Side-chain choices for a nanobody against an actinomycete beta-sandwich domain

A tryptophan, flanked on its strand by an arginine and an aspartate, marked the site on this target, the LtfC/p132/Gp6 beta-sandwich domain-containing protein from Actinomycetes. Every structure described here, and every gain or loss, was a computational estimate rather than a measurement.

Target sequence: MTDIRRPTPTGNLNLPTVGDFTVSYEFSDGSDFPSAAELYFLIGRASGPQTRWDFTINGGVATLKIESEAVAQVKPQTPFWLMLGDLSTSPSTELEILTGRVKKVNANG

Starting nanobody: EVQLVESGGGLVQPGGSLRLSCAASGFTFSDYNMHWVRQAPGKGLEWIGRIYSNGNTNYAPSLKSLVTISRDNSKNTLYLQMNSLRAEDTATYYCVRGGSSYYDYDGKHWGQGTTVTVSS

The two are predicted to dock like this:
Amino acid sequence: MTDIRRPTPTGNLNLPTVGDFTVSYEFSDGSDFPSAAELYFLIGRASGPQTRWDFTINGGVATLKIESEAVAQVKPQTPFWLMLGDLSTSPSTELEILTGRVKKVNANG
Amino acid sequence: EVQLVESGGGLVQPGGSLRLSCAASGFTFSDYNMHWVRQAPGKGLEWIGRIYSNGNTNYAPSLKSLVTISRDNSKNTLYLQMNSLRAEDTATYYCVRGGSSYYDYDGKHWGQGTTVTVSS
């Protein structure tokens, strides 16, 4: 359960101007993700169409690779949320882990 | 329109095996992660497992040795193989469309379910 007394952390989603986007997350204490967990980015204004990028979860490590063509479609300053869901609950739980804006960075730089 | 239609349920003896199918239409099946979920009579939902668009799978720990999820992208079909069935596996089984690797403009979609009864 998310502690509703704490605001969701904010940050940038740094996407390369050119090339694929790859990122991994794991818990600092080495814990596994819940078996039914989903981890994903939502990218786009909440009032409009959103893009969802799903992580592949193996035990305690979540990995994501997005091909350069899809990365290129995401514009700077687009809002995003990193979401953790759990399908083992009824209704399913969804937690905002991180939110902010897309920043385009030089991957070759 | 997104449609998911489960089939293959029925009556089966304890210790038996059964393969369920989920026919998908109305979307690019190969782009989407897929899940199986079940609901026993009078119980809440129980997540069984998922198969990612790339073919990788994850299973509920209690079911990992008993089930196998596969997909045939050429037939737009998701499968659940269940072995060593027990009375507690009696449930309605649902396929669920998860997120895609690149785009997900629609929310989750559920099939209507297929019922499996494990009984002597």
């Amino acid at each position: 359960m998310t502690d509703i007394r704490r605001p969701t952390p904010t940050g940038n989603l740094n996407l390369p101007t050119v090339g694929d986007f790859t990122v991994s997350y794991e818990f600092s204490d080495g814990s596994d993700f819940p078996s039914a967990a989903e981890l994903y980015f939502l990218i786009g204004r909440a009032s409009g169409p959103q893009t969802r990028w799903d992580f592949t979860i193996n035990g305690g490590v979540a990995t994501l690779k997005i091909e350069s063509e899809a990365v290129a479609q995401v514009k700077p300053q687009t809002p995003f949320w990193l979401m953790l869901g759990d399908l083992s609950t009824s209704p399913s739980t969804e937690l905002e882990i991180l939110t902010g804006r897309v920043k385009k960075v030089n991957a070759n730089g | 329109e997104v449609q998911l239609v489960e089939s293959g349920g029925g009556l089966v003896q304890p210790g038996g095996s059964l393969r369920l199918s989920c026919a998908a239409s109305g979307f690019t099946f190969s782009d989407y992660n897929m899940h199986w979920v079940r609901q026993a009579p009078g119980k809440g939902l129980e997540w069984i497992g998922r198969i990612y668009s790339n073919g990788n799978t994850n299973y509920a720990p209690s079911l990992k040795s008993l089930v196998t999820i596969s997909r045939d992208n050429s037939k737009n079909t998701l499968y659940l193989q269940m072995n060593s069935l027990r009375a507690e596996d009696t449930a309605t089984y649902y396929c669920v469309r998860g997120g895609s690797s690149y785009y997900d403009y629609d929310g989750k979609h559920w099939g209507q379910g297929t019922t499996v009864t494990v009984s002597s």

Residues were numbered sequentially along each chain, without an antibody scheme. Each mutation was made in the working design, the best nanobody up to that point.

The first design carried S100->R in CDR3, where the serine had only grazed target R52 and D54. It came out behind in the prediction. No reliable pose emerged, perhaps because a long cation was unwelcome beside target R52.

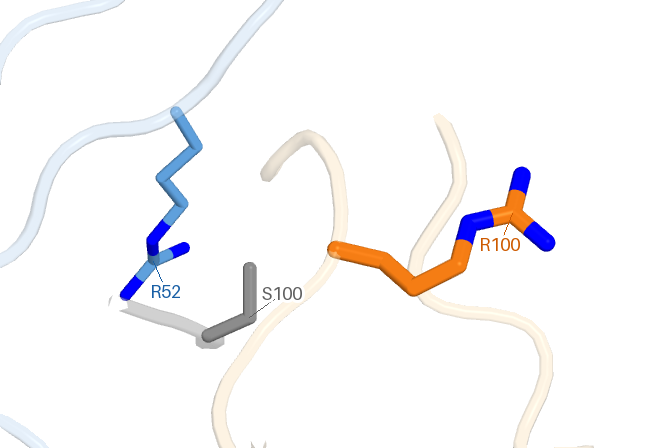
S100->R laid onto the earlier pose near target R52, with the old side chain gray, the new one orange and the target's residues blue. Throughout, dashed lines are the polar contacts of just the one model drawn; some don't hold up in repeat predictions, and the text doesn't count them.

Next door, G99->L replaced a glycine that also lay at the fringe of target R52 and D54. Predicted affinity decreased. The model could not place the nanobody with confidence; the loop may have needed glycine's small size or backbone freedom.

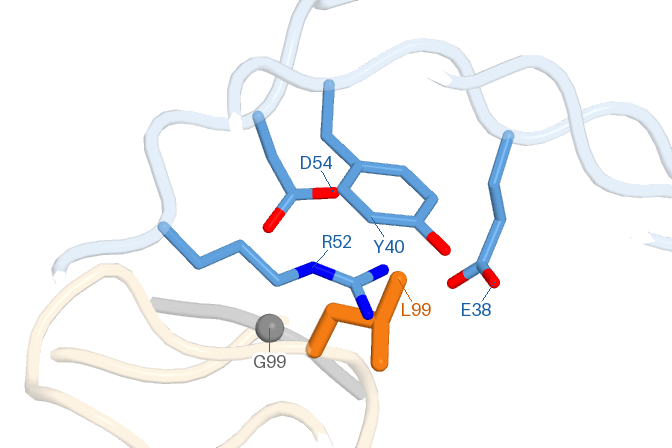
G99->L laid onto the earlier pose, with target E38, Y40, R52 and D54.

In CDR2, Y52->L changed a tyrosine that rested against target T56 and hydrogen-bonded to the backbone of I57. This design was less likely to bind, by the model, and its position was uncertain. Leucine had neither a flat ring nor a hydroxyl, which plausibly explained the loss.

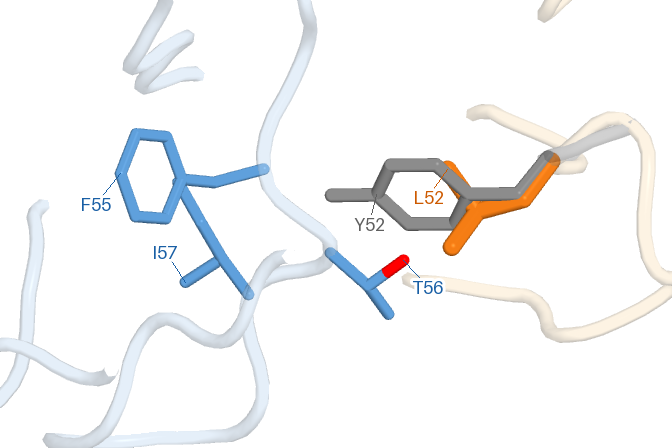
Y52->L on the earlier pose, beside target F55, T56 and I57.

R50->E reversed the charge of a CDR2 arginine that hydrogen-bonded to the target backbone at S35 and A37. The modelled interface deteriorated, leaving no dependable pose. Arginine can donate hydrogen bonds to backbone carbonyls, whereas a carboxylate would probably repel them.

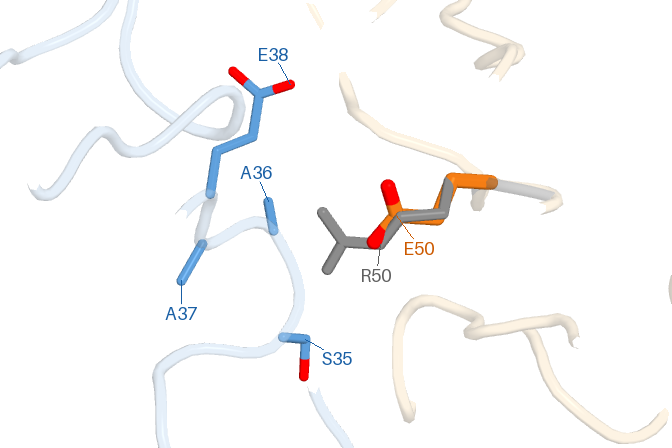
R50->E on the earlier pose, with target S35 through E38.

Y52->M put a flexible chain in place of the tyrosine that met target T56 and I57. Predicted affinity fell. No clear arrangement was found, suggesting, as with leucine, that hydrophobicity alone could not replace tyrosine.

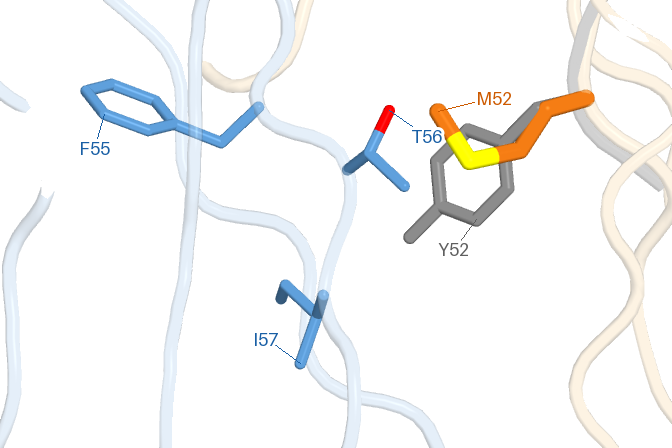
Y52->M overlaid on the earlier pose near target F55, T56 and I57.

In CDR1, H35->K exchanged a histidine that hydrogen-bonded to target E38 and lay against both E38 and L87. The prediction put this design behind and gave it no trustworthy pose. Although lysine complemented the glutamate's charge, it may have fitted the space less well than a compact ring.

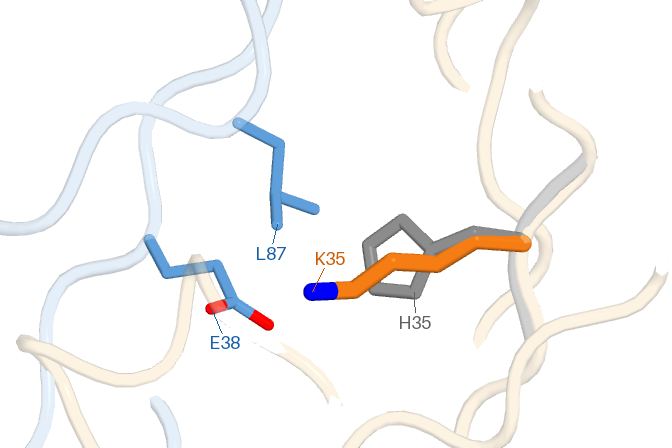
H35->K on the earlier pose, with target E38 and L87.

D104->Y altered a CDR3 aspartate that only brushed target Q50. The modelled interface improved. Tyrosine lay against target P49 and Q50, probably helping because aromatic faces pack well on proline rings. This became the working design.

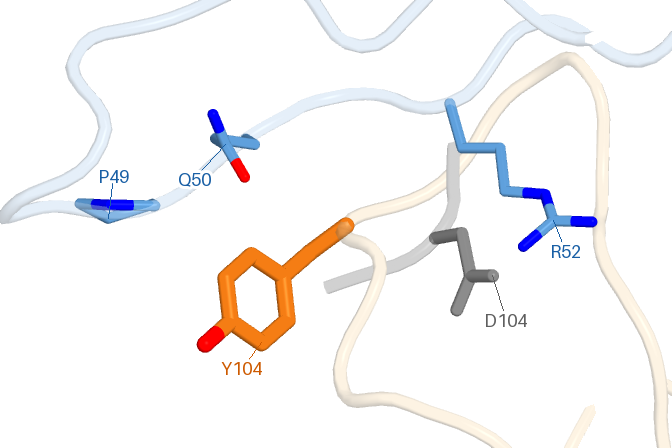
D104->Y with target P49, Q50 and R52.

K108->Y, also in CDR3, removed a lysine that formed salt bridges with target E38 and E94 and touched L87, while sitting near the like charge of R52. Predicted affinity increased greatly. The tyrosine hydrogen-bonded to both target E38 and R52, so a repulsive neighbor had apparently become a partner. Elsewhere, binder N54 gained a hydrogen bond to target T56, binder N56 settled against that threonine, and binder Y59 made a backbone hydrogen bond with target S35. Binder H35 lost its bond to target E38 and its contact with L87. The working design now carried Y104 and Y108.

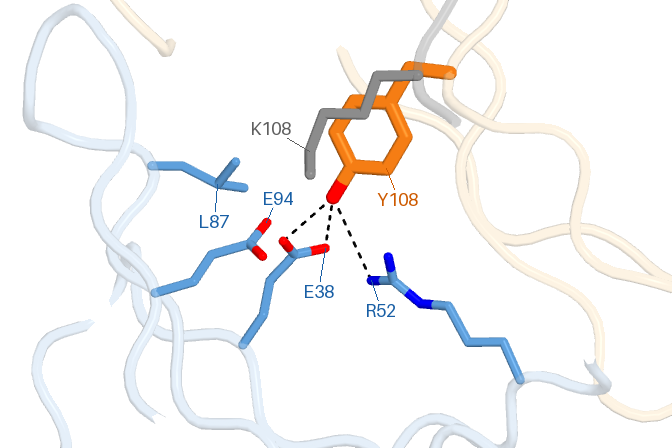
K108->Y with target E38, R52, L87 and E94.

Y108->N shortened the residue that linked target E38 and R52. The design came out far behind in the prediction, without a convincing pose. Asparagine could form hydrogen bonds, but likely lacked the reach.

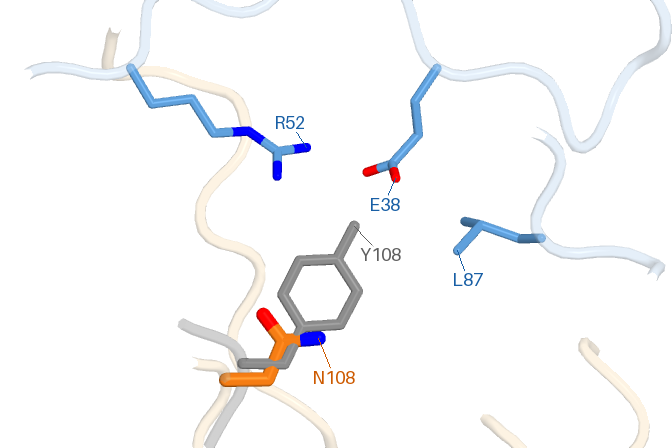
Y108->N on the earlier pose, near target E38, R52 and L87.

R50->Q substituted a neutral amide for the arginine bonded to the backbone of target S35 and A37. By the model, binding became much less likely, and the placement was unreliable. Together with the glutamate result, this suggested a need for arginine's length, charge or multiple donors.

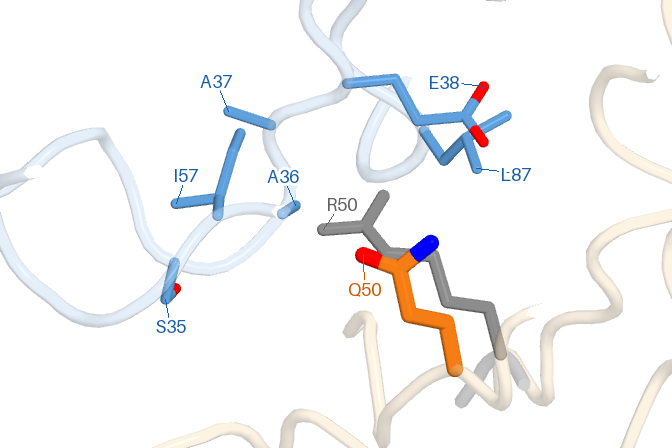
R50->Q with target S35 through E38, I57 and L87.

S101->Y enlarged a CDR3 serine that lay against target W53 and shared a backbone hydrogen bond with it. Predicted affinity decreased. Tyrosine contacted target W53, D54 and I66 and bonded to the D54 backbone, while binder Y104 picked up contact with target Q50. These additions may not have repaid the lost bond to target W53.

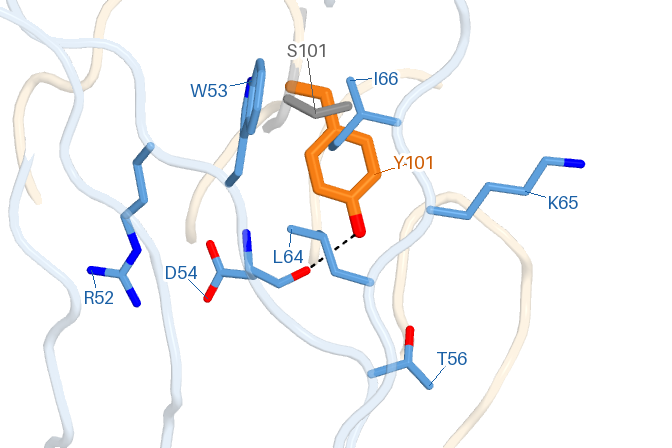
S101->Y among target residues including R52, W53, D54 and I66.

Y102->L replaced a CDR3 tyrosine with only glancing contact to target E67 and A70. The modelled interface deteriorated sharply, and no pose could be trusted. Such sparse contacts did not explain the loss, though the ring might have supported the loop's shape.

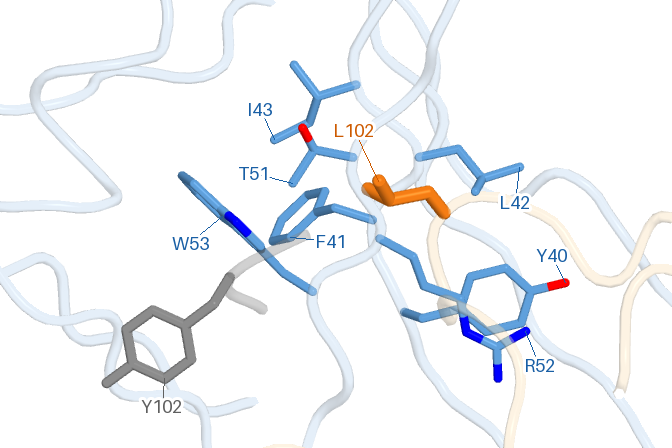
Y102->L on the earlier pose, with target Y40 through I43 and T51 through W53.

In CDR2, N58->W changed an asparagine that hydrogen-bonded to the backbone of target I57. This design fell far behind in the prediction. Tryptophan bonded instead to the backbone of target S35 and leaned on the target's own N58 and G59. Binder H35 recovered its contacts with target E38 and L87, but binder N54 and Y59 lost their hydrogen bonds. The bulky ring seemed to have shifted how CDR2 sat.

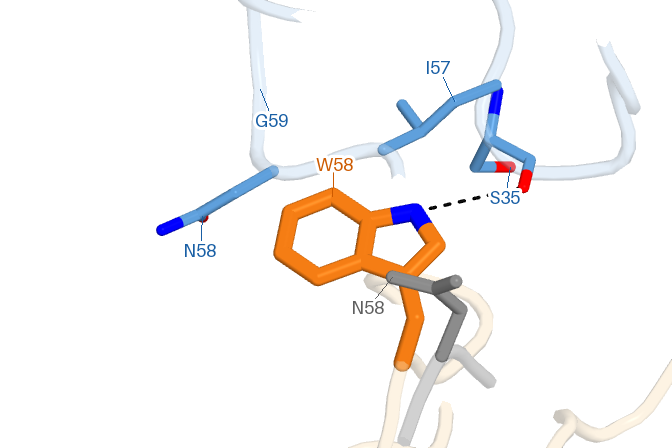
Binder N58->W with target S35, I57, N58 and G59.

Y108->W placed a larger aromatic where tyrosine bonded to target E38 and R52. Predicted affinity dropped steeply, with no secure placement. Since lysine, asparagine and tryptophan all trailed tyrosine, the position probably needed a hydroxyl held at that particular distance, able both to donate and to accept.

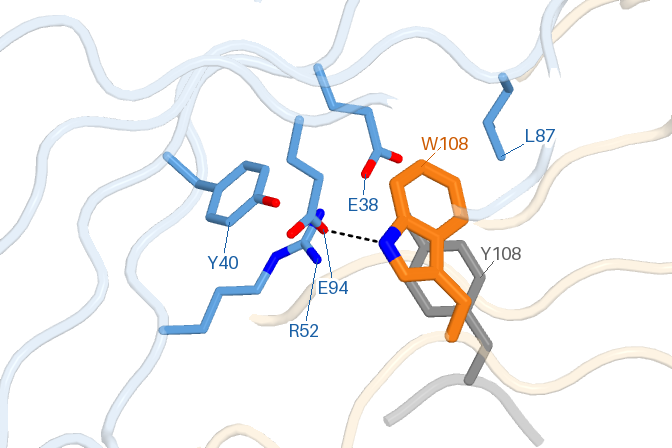
Y108->W with target E38, Y40, R52, L87 and E94.

S100->A removed the hydroxyl from a serine that now just skirted target R52. The model judged this design far less likely to bind. Alanine made a backbone-to-backbone hydrogen bond with target D54, and binder Y102 and Y105 gained packing against target A70 and Q50, respectively. However, binder N54 and N56 let go of target T56, and binder S101 lost its packing with target W53. With arginine also disfavored here, serine may have helped set the loop's geometry.

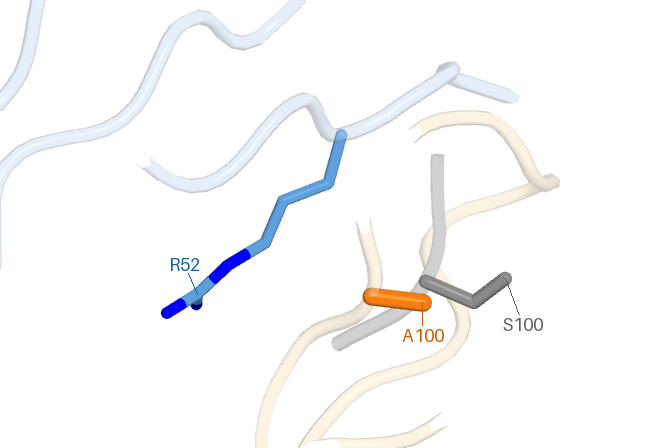
S100->A beside target R52.

Y104->N exchanged the ring resting on target P49 for a small amide. It came out behind in the prediction. Asparagine scarcely reached target P49, Q50 and T51; like the original aspartate, it probably offered too little surface.

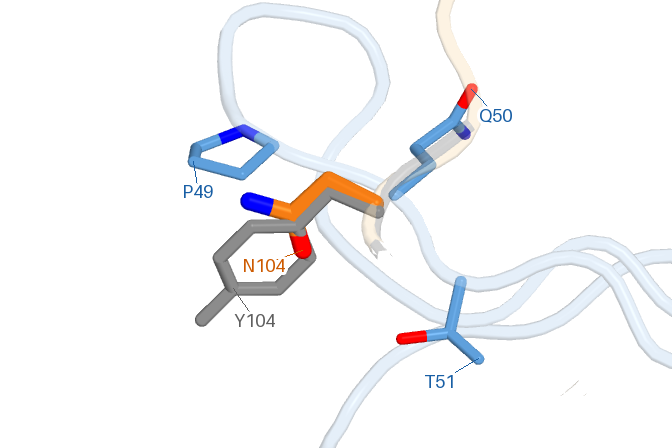
Y104->N with target P49, Q50 and T51.

The best design overall thus combined D104->Y and K108->Y. It finished far ahead of the starting nanobody in the prediction, although confidence in its modelled interface was only moderate.

Final nanobody: EVQLVESGGGLVQPGGSLRLSCAASGFTFSDYNMHWVRQAPGKGLEWIGRIYSNGNTNYAPSLKSLVTISRDNSKNTLYLQMNSLRAEDTATYYCVRGGSSYYYYDGYHWGQGTTVTVSS

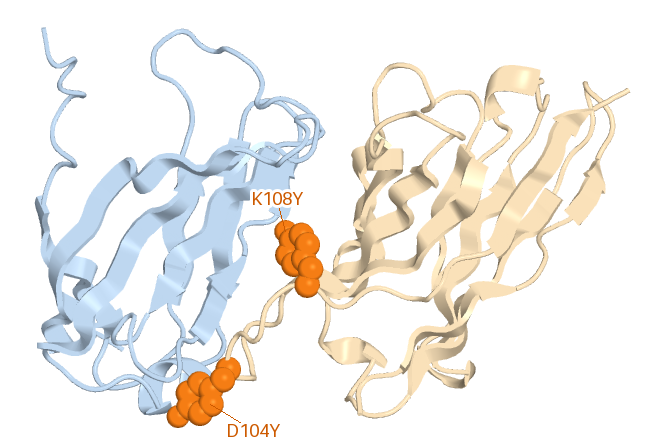
The whole final complex, with the target pale blue, the binder pale orange and the side chains from D104->Y and K108->Y as orange spheres.

Taken together, the predictions favored a binder with tyrosine at 108, bridging the opposite charges of target E38 and R52, and tyrosine at 104, covering target P49. In CDR2 they favored side chains that bonded to the target's backbone: arginine at 50 for S35 and A37, and tyrosine at 52 and asparagine at 58 for I57. The final model also drew on positions that were never varied, with binder W47 against target S35, A36 and L87, binder N54 and N56 at target T56, binder Y59 at target S35, and binder Y105 along target Q50 and R52.

In CDR3, the predictions preferred keeping G99, S100, S101 and Y102, even where their contacts looked slight. They disfavored added bulk at binder positions 58 and 99 to 101, loss of the hydroxyl at 100, aliphatic replacements at 52 and 102, glutamate or glutamine at 50, lysine at 35, short polar residues at 104, and every alternative to tyrosine tried at 108.